User: Which surface does this minibinder cover? Its target is a DUF3168 domain-containing protein from Cetobacterium.

Target: MIKEIAKLLNESELGYLASLGYSSEKSEGIFILDTNSQGVTNTSIEDSIQILVQVNDLVMDPYLKAKEISERIISILKEETGAYQVRSRYVGANSTLQIFSINFKIGGVR

Starting binder: GKIYVDLENYVIASIIRGGYTIDVYKDEDDGNYYVDLYHKNILLDEEPAPKEIAEEVKKAYEEKSKEEFKKIMEENKEELFKLAEEALKKKLQ

Predicted starting complex, target first:
Amino acid sequence: MIKEIAKLLNESELGYLASLGYSSEKSEGIFILDTNSQGVTNTSIEDSIQILVQVNDLVMDPYLKAKEISERIISILKEETGAYQVRSRYVGANSTLQIFSINFKIGGVR
Amino acid sequence: GKIYVDLENYVIASIIRGGYTIDVYKDEDDGNYYVDLYHKNILLDEEPAPKEIAEEVKKAYEEKSKEEFKKIMEENKEELFKLAEEALKKKLQ
């Protein structure tokens, strides 16, 4: 599941590499984490996924850039996947980064 | 810890302390209140809000009372942070 999301985001020209796992807390990028997987029925599974969008504070208008990328990701998730319970938050500045988190579920019988 | 409430936001409340963050939101599909439990930037788990907290915040939300919602968060923050601490322990096992 998360491999397919990474491929989709990398094909969407977001300006940053989408990668699996939180490989660097100090670098800009898009990071996809598989938070939880649970059975919804005997034959279906629901994954909880977090995407972190990190933009360097030294770029022009980094908060707006991170926000715009996050909004594009939300649109892609809603239009191109079966993602639901999609929510985001501004995590804040982390030393040199502006960070948004996008949380959602995917899979199951919705 | 700091407490933020915005009744107009999908995430209605956030409480932050010591690297933990707890977000409270209402799921649009089932109408139930949930908490997202974070350590630093990592979502550890998402759970239905504890029953008594959910009942209190539902009432405050229906009354459109930002101050009552914030009071409920302040009164229950230790329980919520305990949930986040337990979620971190589980993840580290």

Reply: The site is mostly beta strands, with some adjoining loops. Every structure and binding effect here is computed rather than measured. Each round edits the parent sequence, meaning the best design so far.

User: Do threonine in place of binder Ser14, tryptophan in place of Asp27 and phenylalanine in place of Leu43 impair binding?

Reply: Yes, predicted binding is impaired. Neither version docks reliably, so contacts cannot say why.

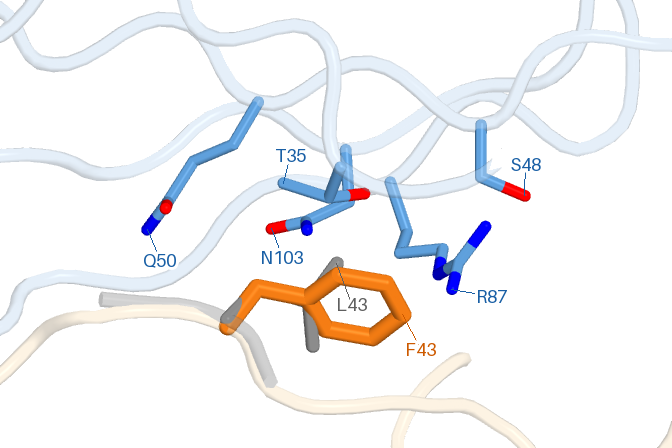
Phenylalanine in place of Leu43 near target Thr35, Gln50 and Asn103, with the old side chain gray, the new orange and target residues blue. Only one of the repeated predictions is pictured each time, with dashes for its possible hydrogen bonds; the text follows the consensus of the predictions, so the two can differ.

User: Which way do glutamine in place of Asn9 and tryptophan in place of Tyr25 move binding?

Reply: Downward, in the prediction, with no dependable placement to interpret.

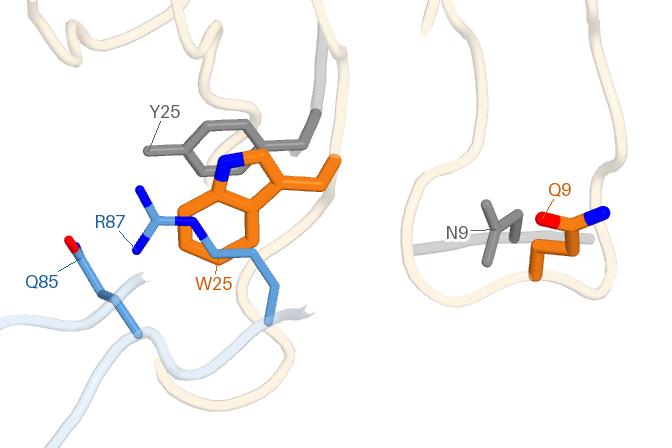
Tryptophan in place of Tyr25 and glutamine in place of Asn9, with target Gln85 and Arg87.

User: What's the outcome of phenylalanine in place of Asn41 and lysine in place of Leu44?

Reply: A predicted reduction. Where the binder sits remains uncertain.

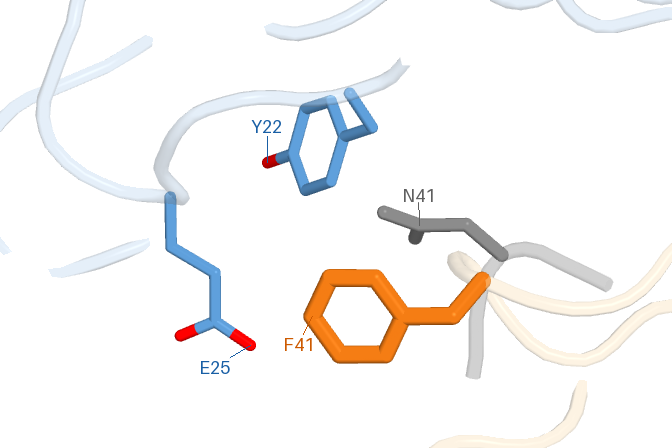
Phenylalanine in place of Asn41 near target Tyr22 and Glu25, with the old binder overlaid on the new pose.

User: Does binding suffer with glutamate in place of both Tyr10 and Asp36, plus asparagine in place of Lys40?

Reply: Yes, it is expected to weaken, again without trustworthy contacts.

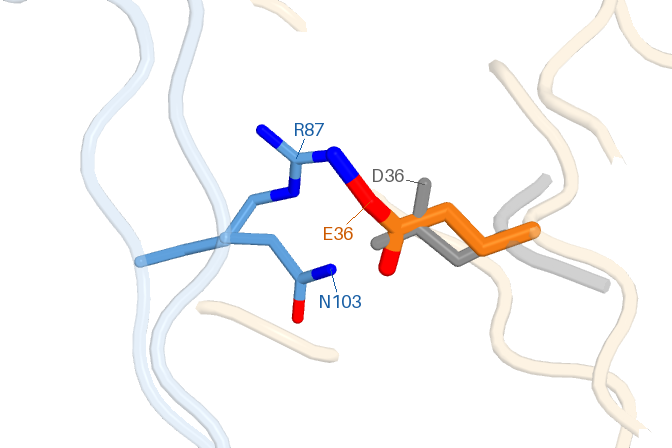
Glutamate in place of Asp36, with target Arg87 and Asn103.

User: Where do tryptophan in place of Tyr25, threonine in place of Ile42 and alanine in place of Asp45 take binding?

Reply: Downward, as modelled. Docking is unresolved, and the start remains the parent sequence.

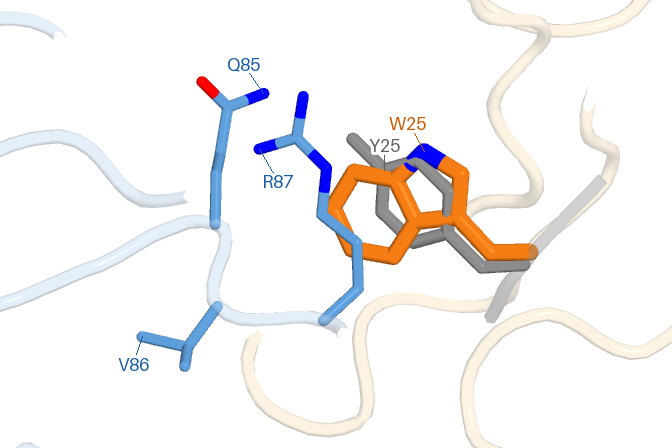
Tryptophan in place of Tyr25 near target Gln85, Val86 and Arg87, with the old binder overlaid on the new pose.

User: What comes of glutamine in place of Asn9, methionine in place of Tyr38 and aspartate in place of Glu46?

Reply: A predicted improvement, and a credible complex emerges. On binder strand 5, Asp46 forms a salt bridge with target Arg87, a hydrogen bond to target Ser48 and a backbone hydrogen bond to target Gln38. Binder Met38, on strand 4, rests against target Arg89, while loop residue Gln9 makes no lasting contact. The charge pairing plausibly helps, but this round isolates no edit. All three carry forward.

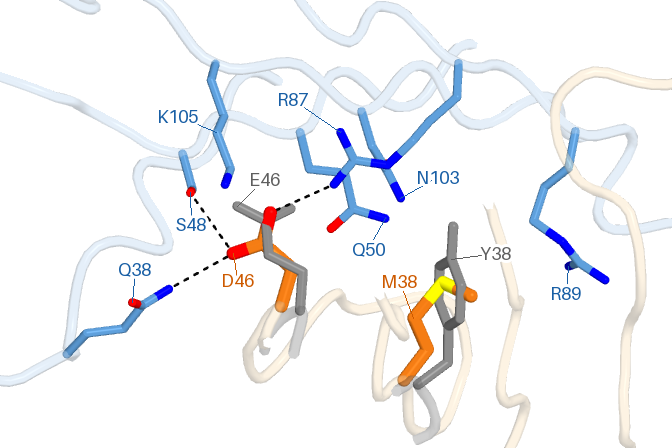
Aspartate in place of Glu46 and methionine in place of Tyr38, with target Gln38, Ser48, Arg87 and Arg89.

User: Does tryptophan in place of Tyr25, alone, impair binding?

Reply: No, it improves predicted binding and is kept. On strand 3, tyrosine hydrogen-bonds to target Gln85 and lies against target Arg87. Tryptophan gives up the bond but lies against both, suggesting that a broader ring suits these long side chains. Its earlier losses involve companion edits and a different parent sequence.

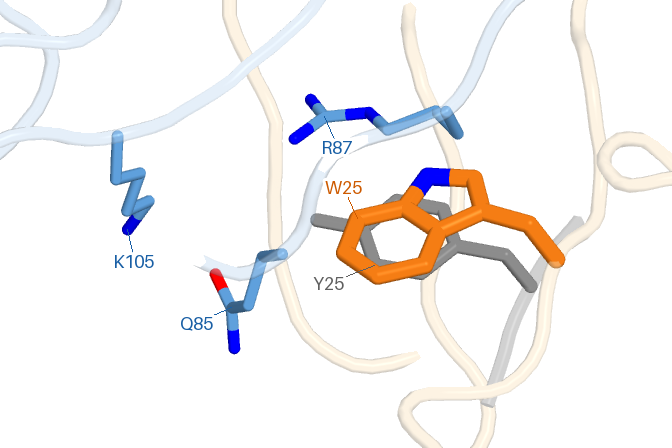
Tryptophan in place of Tyr25, with target Gln85 and Arg87.

User: In what direction does asparagine in place of Tyr10 move binding?

Reply: Upward, by prediction, so it joins the parent sequence. This loop position stays against target Arg87 and trades a hydrogen bond to target Lys78 for one to the backbone of target Ser88. The short amide may fit better beside that strand.

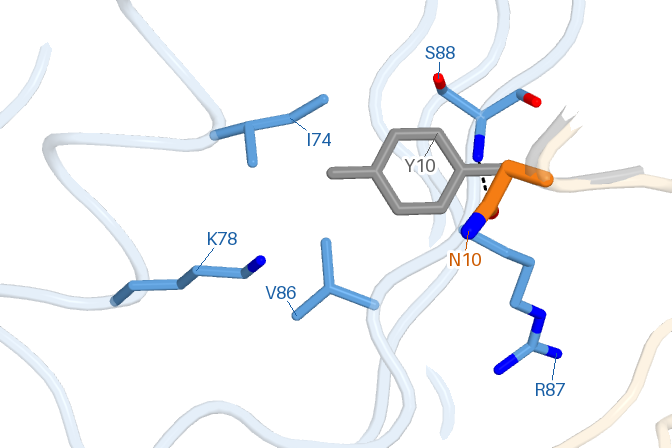
Asparagine in place of Tyr10, with target Lys78, Arg87 and Ser88.

User: What's the outcome of leucine in place of both Met38 and Lys91?

Reply: A large predicted reduction. Position 38 only grazes the target either way, and position 91, on helix 2, loses its faint contact with target Thr35. Binder Val11 gains contact with target Arg89, but binder Asp36 and Leu43 both let go of target Asn103. Those indirect losses may explain the drop, though neither edit can be singled out.

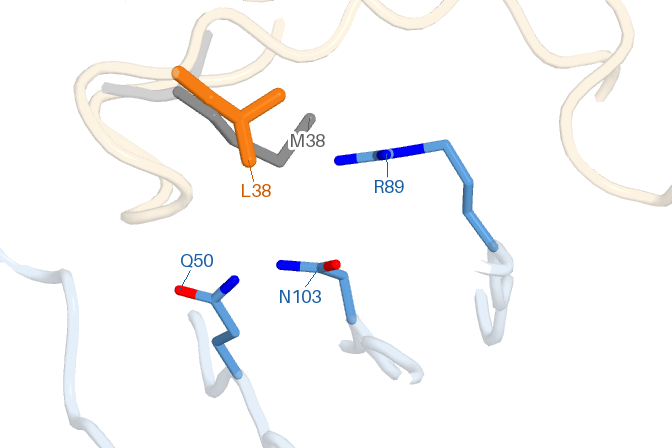
Leucine in place of Met38, with target Gln50, Arg89 and Asn103.

User: Does glutamate in place of Asp23 impair binding?

Reply: Yes, modelled binding is impaired. Either acid on strand 3 sits against target Arg89 and forms a salt bridge, and binder Met38 even gains packing there. The contacts don't explain the preference for aspartate.

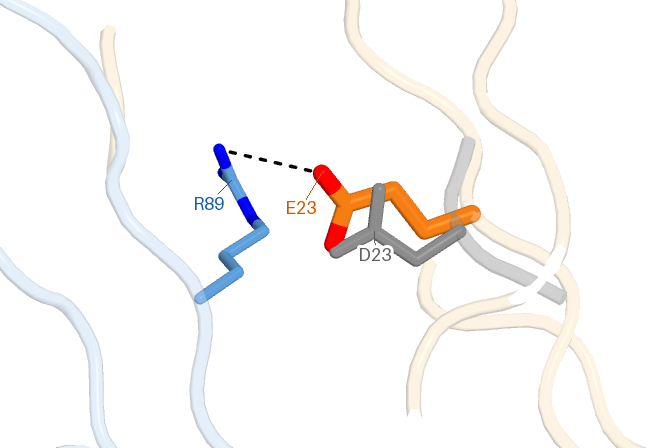
Glutamate in place of Asp23, with target Arg89.

User: Which way does binding go with tyrosine in place of Val11 and alanine in place of both Asp30 and Tyr34?

Reply: Downward, as computed. In its loop, Val11 touches target Arg87; tyrosine also reaches target Ser88 and Arg89 and hydrogen-bonds to target Asn103. Binder Asn41 picks up target Val91 too. However, the alanines remove Tyr34's hydrogen bond to target Gln85 and Asp30's light touch on it, which may outweigh the gains.

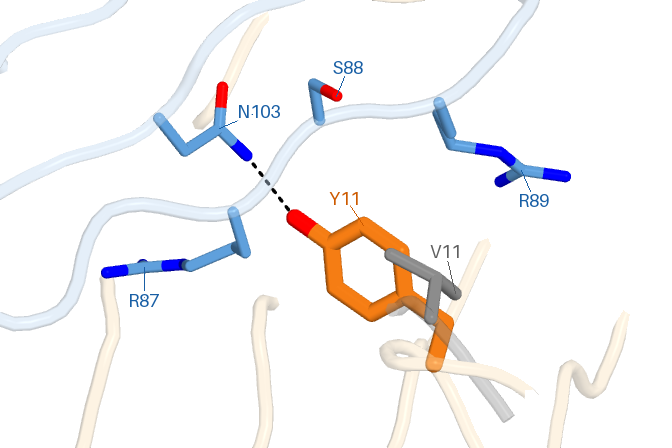
Tyrosine in place of Val11, with target Arg87, Ser88, Arg89 and Asn103.

User: What results from histidine in place of Asn10?

Reply: A reduction in predicted binding. Contact with target Arg87 persists, but the hydrogen bond shifts along the target backbone from Ser88 to Val86. Both histidine and tyrosine trail asparagine, so its size or its bonding partner may matter.

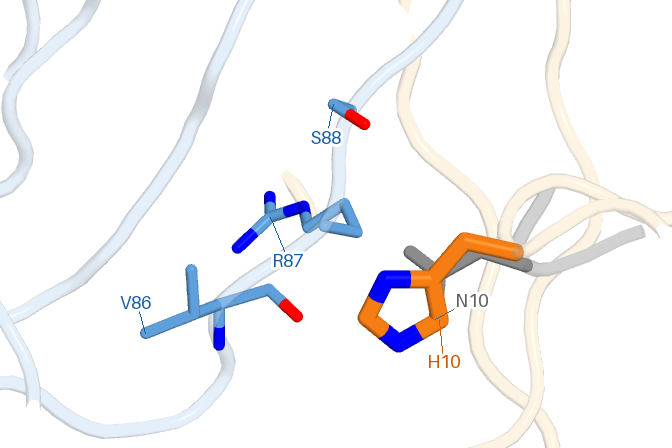
Histidine in place of Asn10, with target Val86, Arg87 and Ser88.

User: Do serine in place of Thr21 and phenylalanine in place of Asn41 impair binding?

Reply: No, predicted binding improves, and both enter the parent sequence. On strand 3, Ser21 hydrogen-bonds to target Arg89, which threonine only brushes. Loop residue Phe41 keeps the backbone hydrogen bond to target Gln50 and adds packing against target Val91, Asn94 and Ile99. Covering that largely nonpolar patch probably helps, although the edits share the credit, and Phe41 brings no gain when paired with Lys44 in the starting binder.

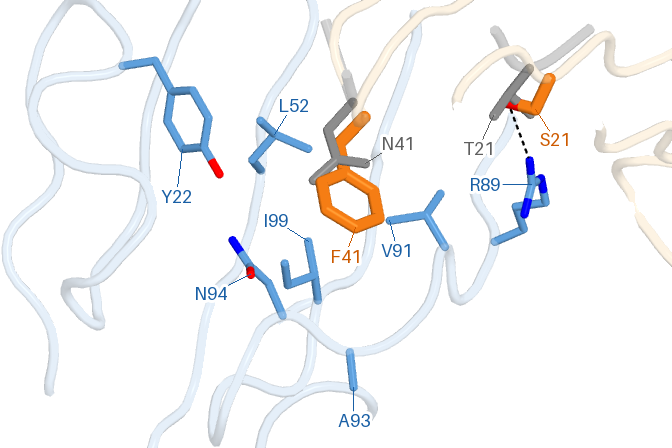
Phenylalanine in place of Asn41 and serine in place of Thr21, with target Arg89, Val91, Asn94 and Ile99.

User: Where do glycine in place of Phe41 and serine in place of Leu43 move binding?

Reply: Sharply downward in the prediction, and reliable docking disappears. In the parent sequence, Leu43 on strand 5 nestles against target Thr35, Gln50 and Asn103, and both positions make backbone hydrogen bonds to that glutamine. Their bulky side chains may hold this backbone pairing steady.

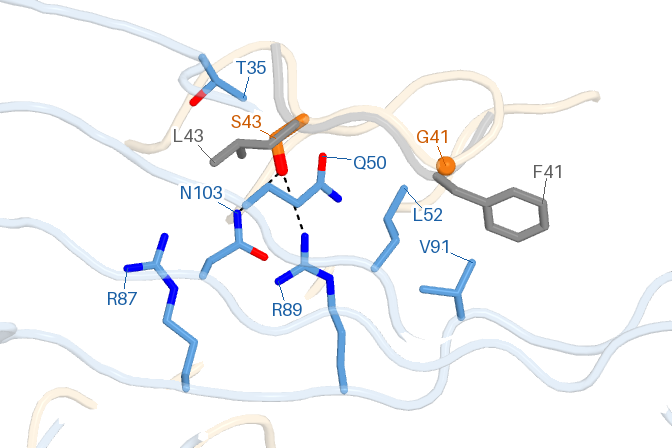
Serine in place of Leu43 and glycine in place of Phe41, with target Thr35, Gln50, Val91 and Asn103.

User: What's the outcome of glutamine in place of both Asp23 and Leu43?

Reply: A large predicted reduction, leaving no convincing complex. Position 23 loses the charge that pairs with target Arg89, and position 43 turns polar. Either or both could be responsible.

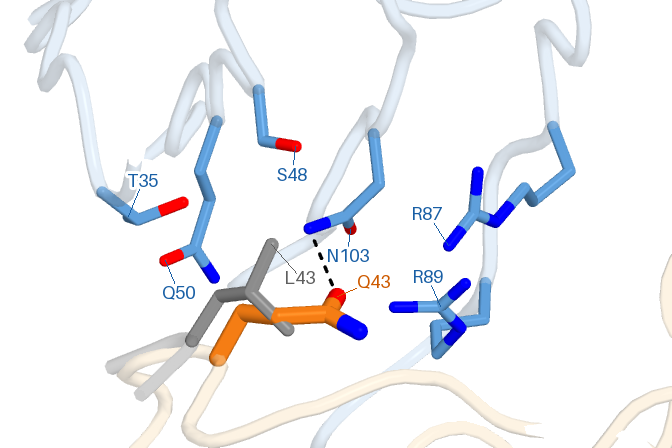
Glutamine in place of Leu43, with target Thr35, Gln50 and Asn103.

User: Does glycine in place of Leu7 weaken binding?

Reply: Yes, according to the prediction. Neither residue steadily touches the target, yet binder Asn10 loses its packing against target Arg87. Glycine may loosen the loop that presents it.

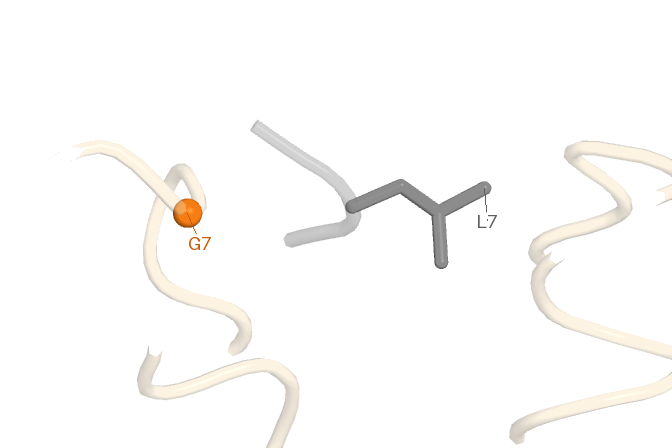
Glycine in place of Leu7, with the old binder overlaid on the new pose and no target residue nearby.

User: In what direction, if any, does leucine in place of Glu79 move binding?

Reply: No direction; predicted binding stays about level. Neither residue on helix 2 engages the target, and the parent sequence keeps glutamate.

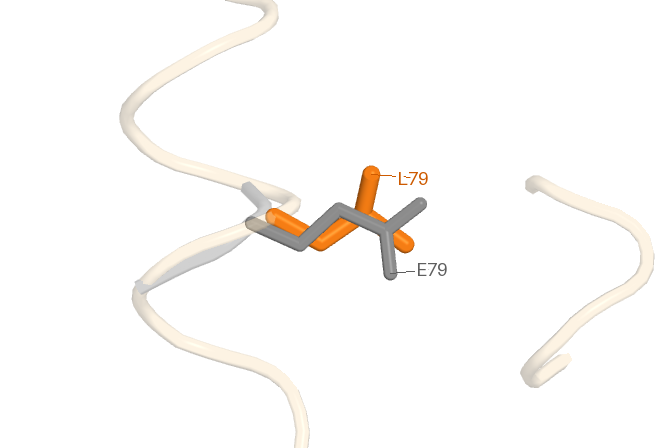
Leucine in place of Glu79, with no target residue close enough to draw.

User: What follows from glycine in place of Leu7, asparagine in place of Phe41 and leucine in place of Phe81?

Reply: A computed reduction. Asn41 retains the backbone bond to target Gln50 but touches target Leu52 instead of the patch the ring covers. Binder Gln9 gains contact with target Ser88, while positions 7 and 81 stay off the interface. Losing the ring may hurt, but Gly7 is already unfavorable alone.

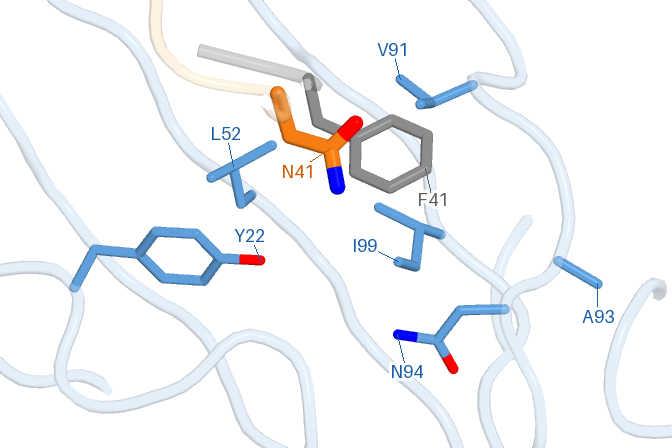
Asparagine in place of Phe41, with target Leu52, Val91, Asn94 and Ile99.

User: Do asparagine in place of Asp36 and valine in place of Ile42 impair binding?

Reply: Yes, predicted binding falls steeply, and the binder's placement becomes uncertain. In the parent sequence, Asp36 on strand 4 forms a salt bridge with target Arg87 and a hydrogen bond to target Asn103, while Ile42 on strand 5 meets target Tyr22 and Leu33. Removing the charge, shortening the nonpolar side chain or both could account for it.

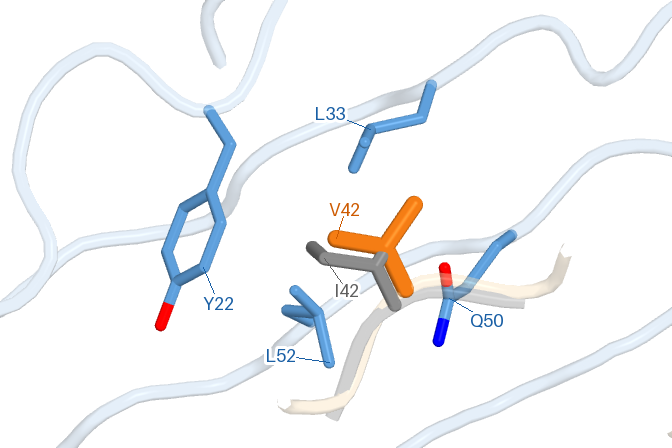
Valine in place of Ile42, with target Tyr22 and Leu33.

User: Which design is best overall, and what does this target want?

Reply: The best carries Gln9, Asn10, Ser21, Trp25, Met38, Phe41 and Asp46. It is predicted to bind far better than the start, with a confidently modelled interface.

Its sequence: GKIYVDLEQNVIASIIRGGYSIDVWKDEDDGNYYVDLMHKFILLDDEPAPKEIAEEVKKAYEEKSKEEFKKIMEENKEELFKLAEEALKKKLQ

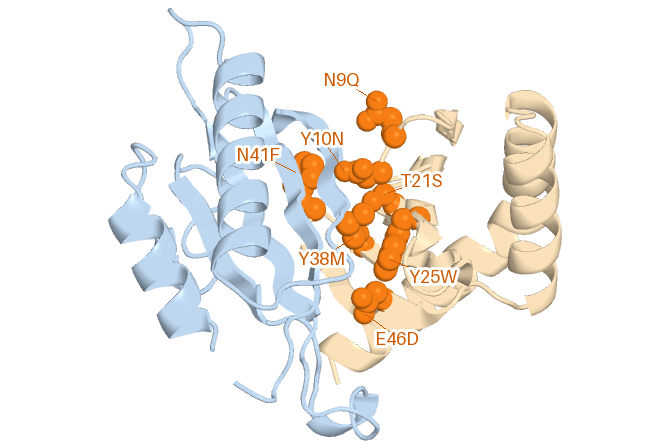
The whole final complex, with the target pale blue, the binder pale orange and side chains that differ from the start as orange spheres.

The predictions favor surrounding two target arginines with acids and packing. Target Arg87 pairs with binder Asp36 and Asp46, with a broad ring at binder position 25 and a small amide at 10 alongside. Target Arg89 pairs with binder Asp23 and hydrogen-bonds to binder Ser14 and Ser21. Binder Val11 touches both arginines, and binder Trp25 and Asp27 cover target Gln85.

They also favor a nonpolar stretch on the binder: an aromatic ring at 41, isoleucine at 42 and leucine at 43, with backbone bonds to target Gln50.

They disfavor glutamate at 23, histidine or tyrosine at 10 and glycine at 7. On the less direct evidence of combined edits, they also advise against neutralizing Asp23 or Asp36, placing leucine at both 38 and 91, and making positions 41 to 43 smaller or more polar.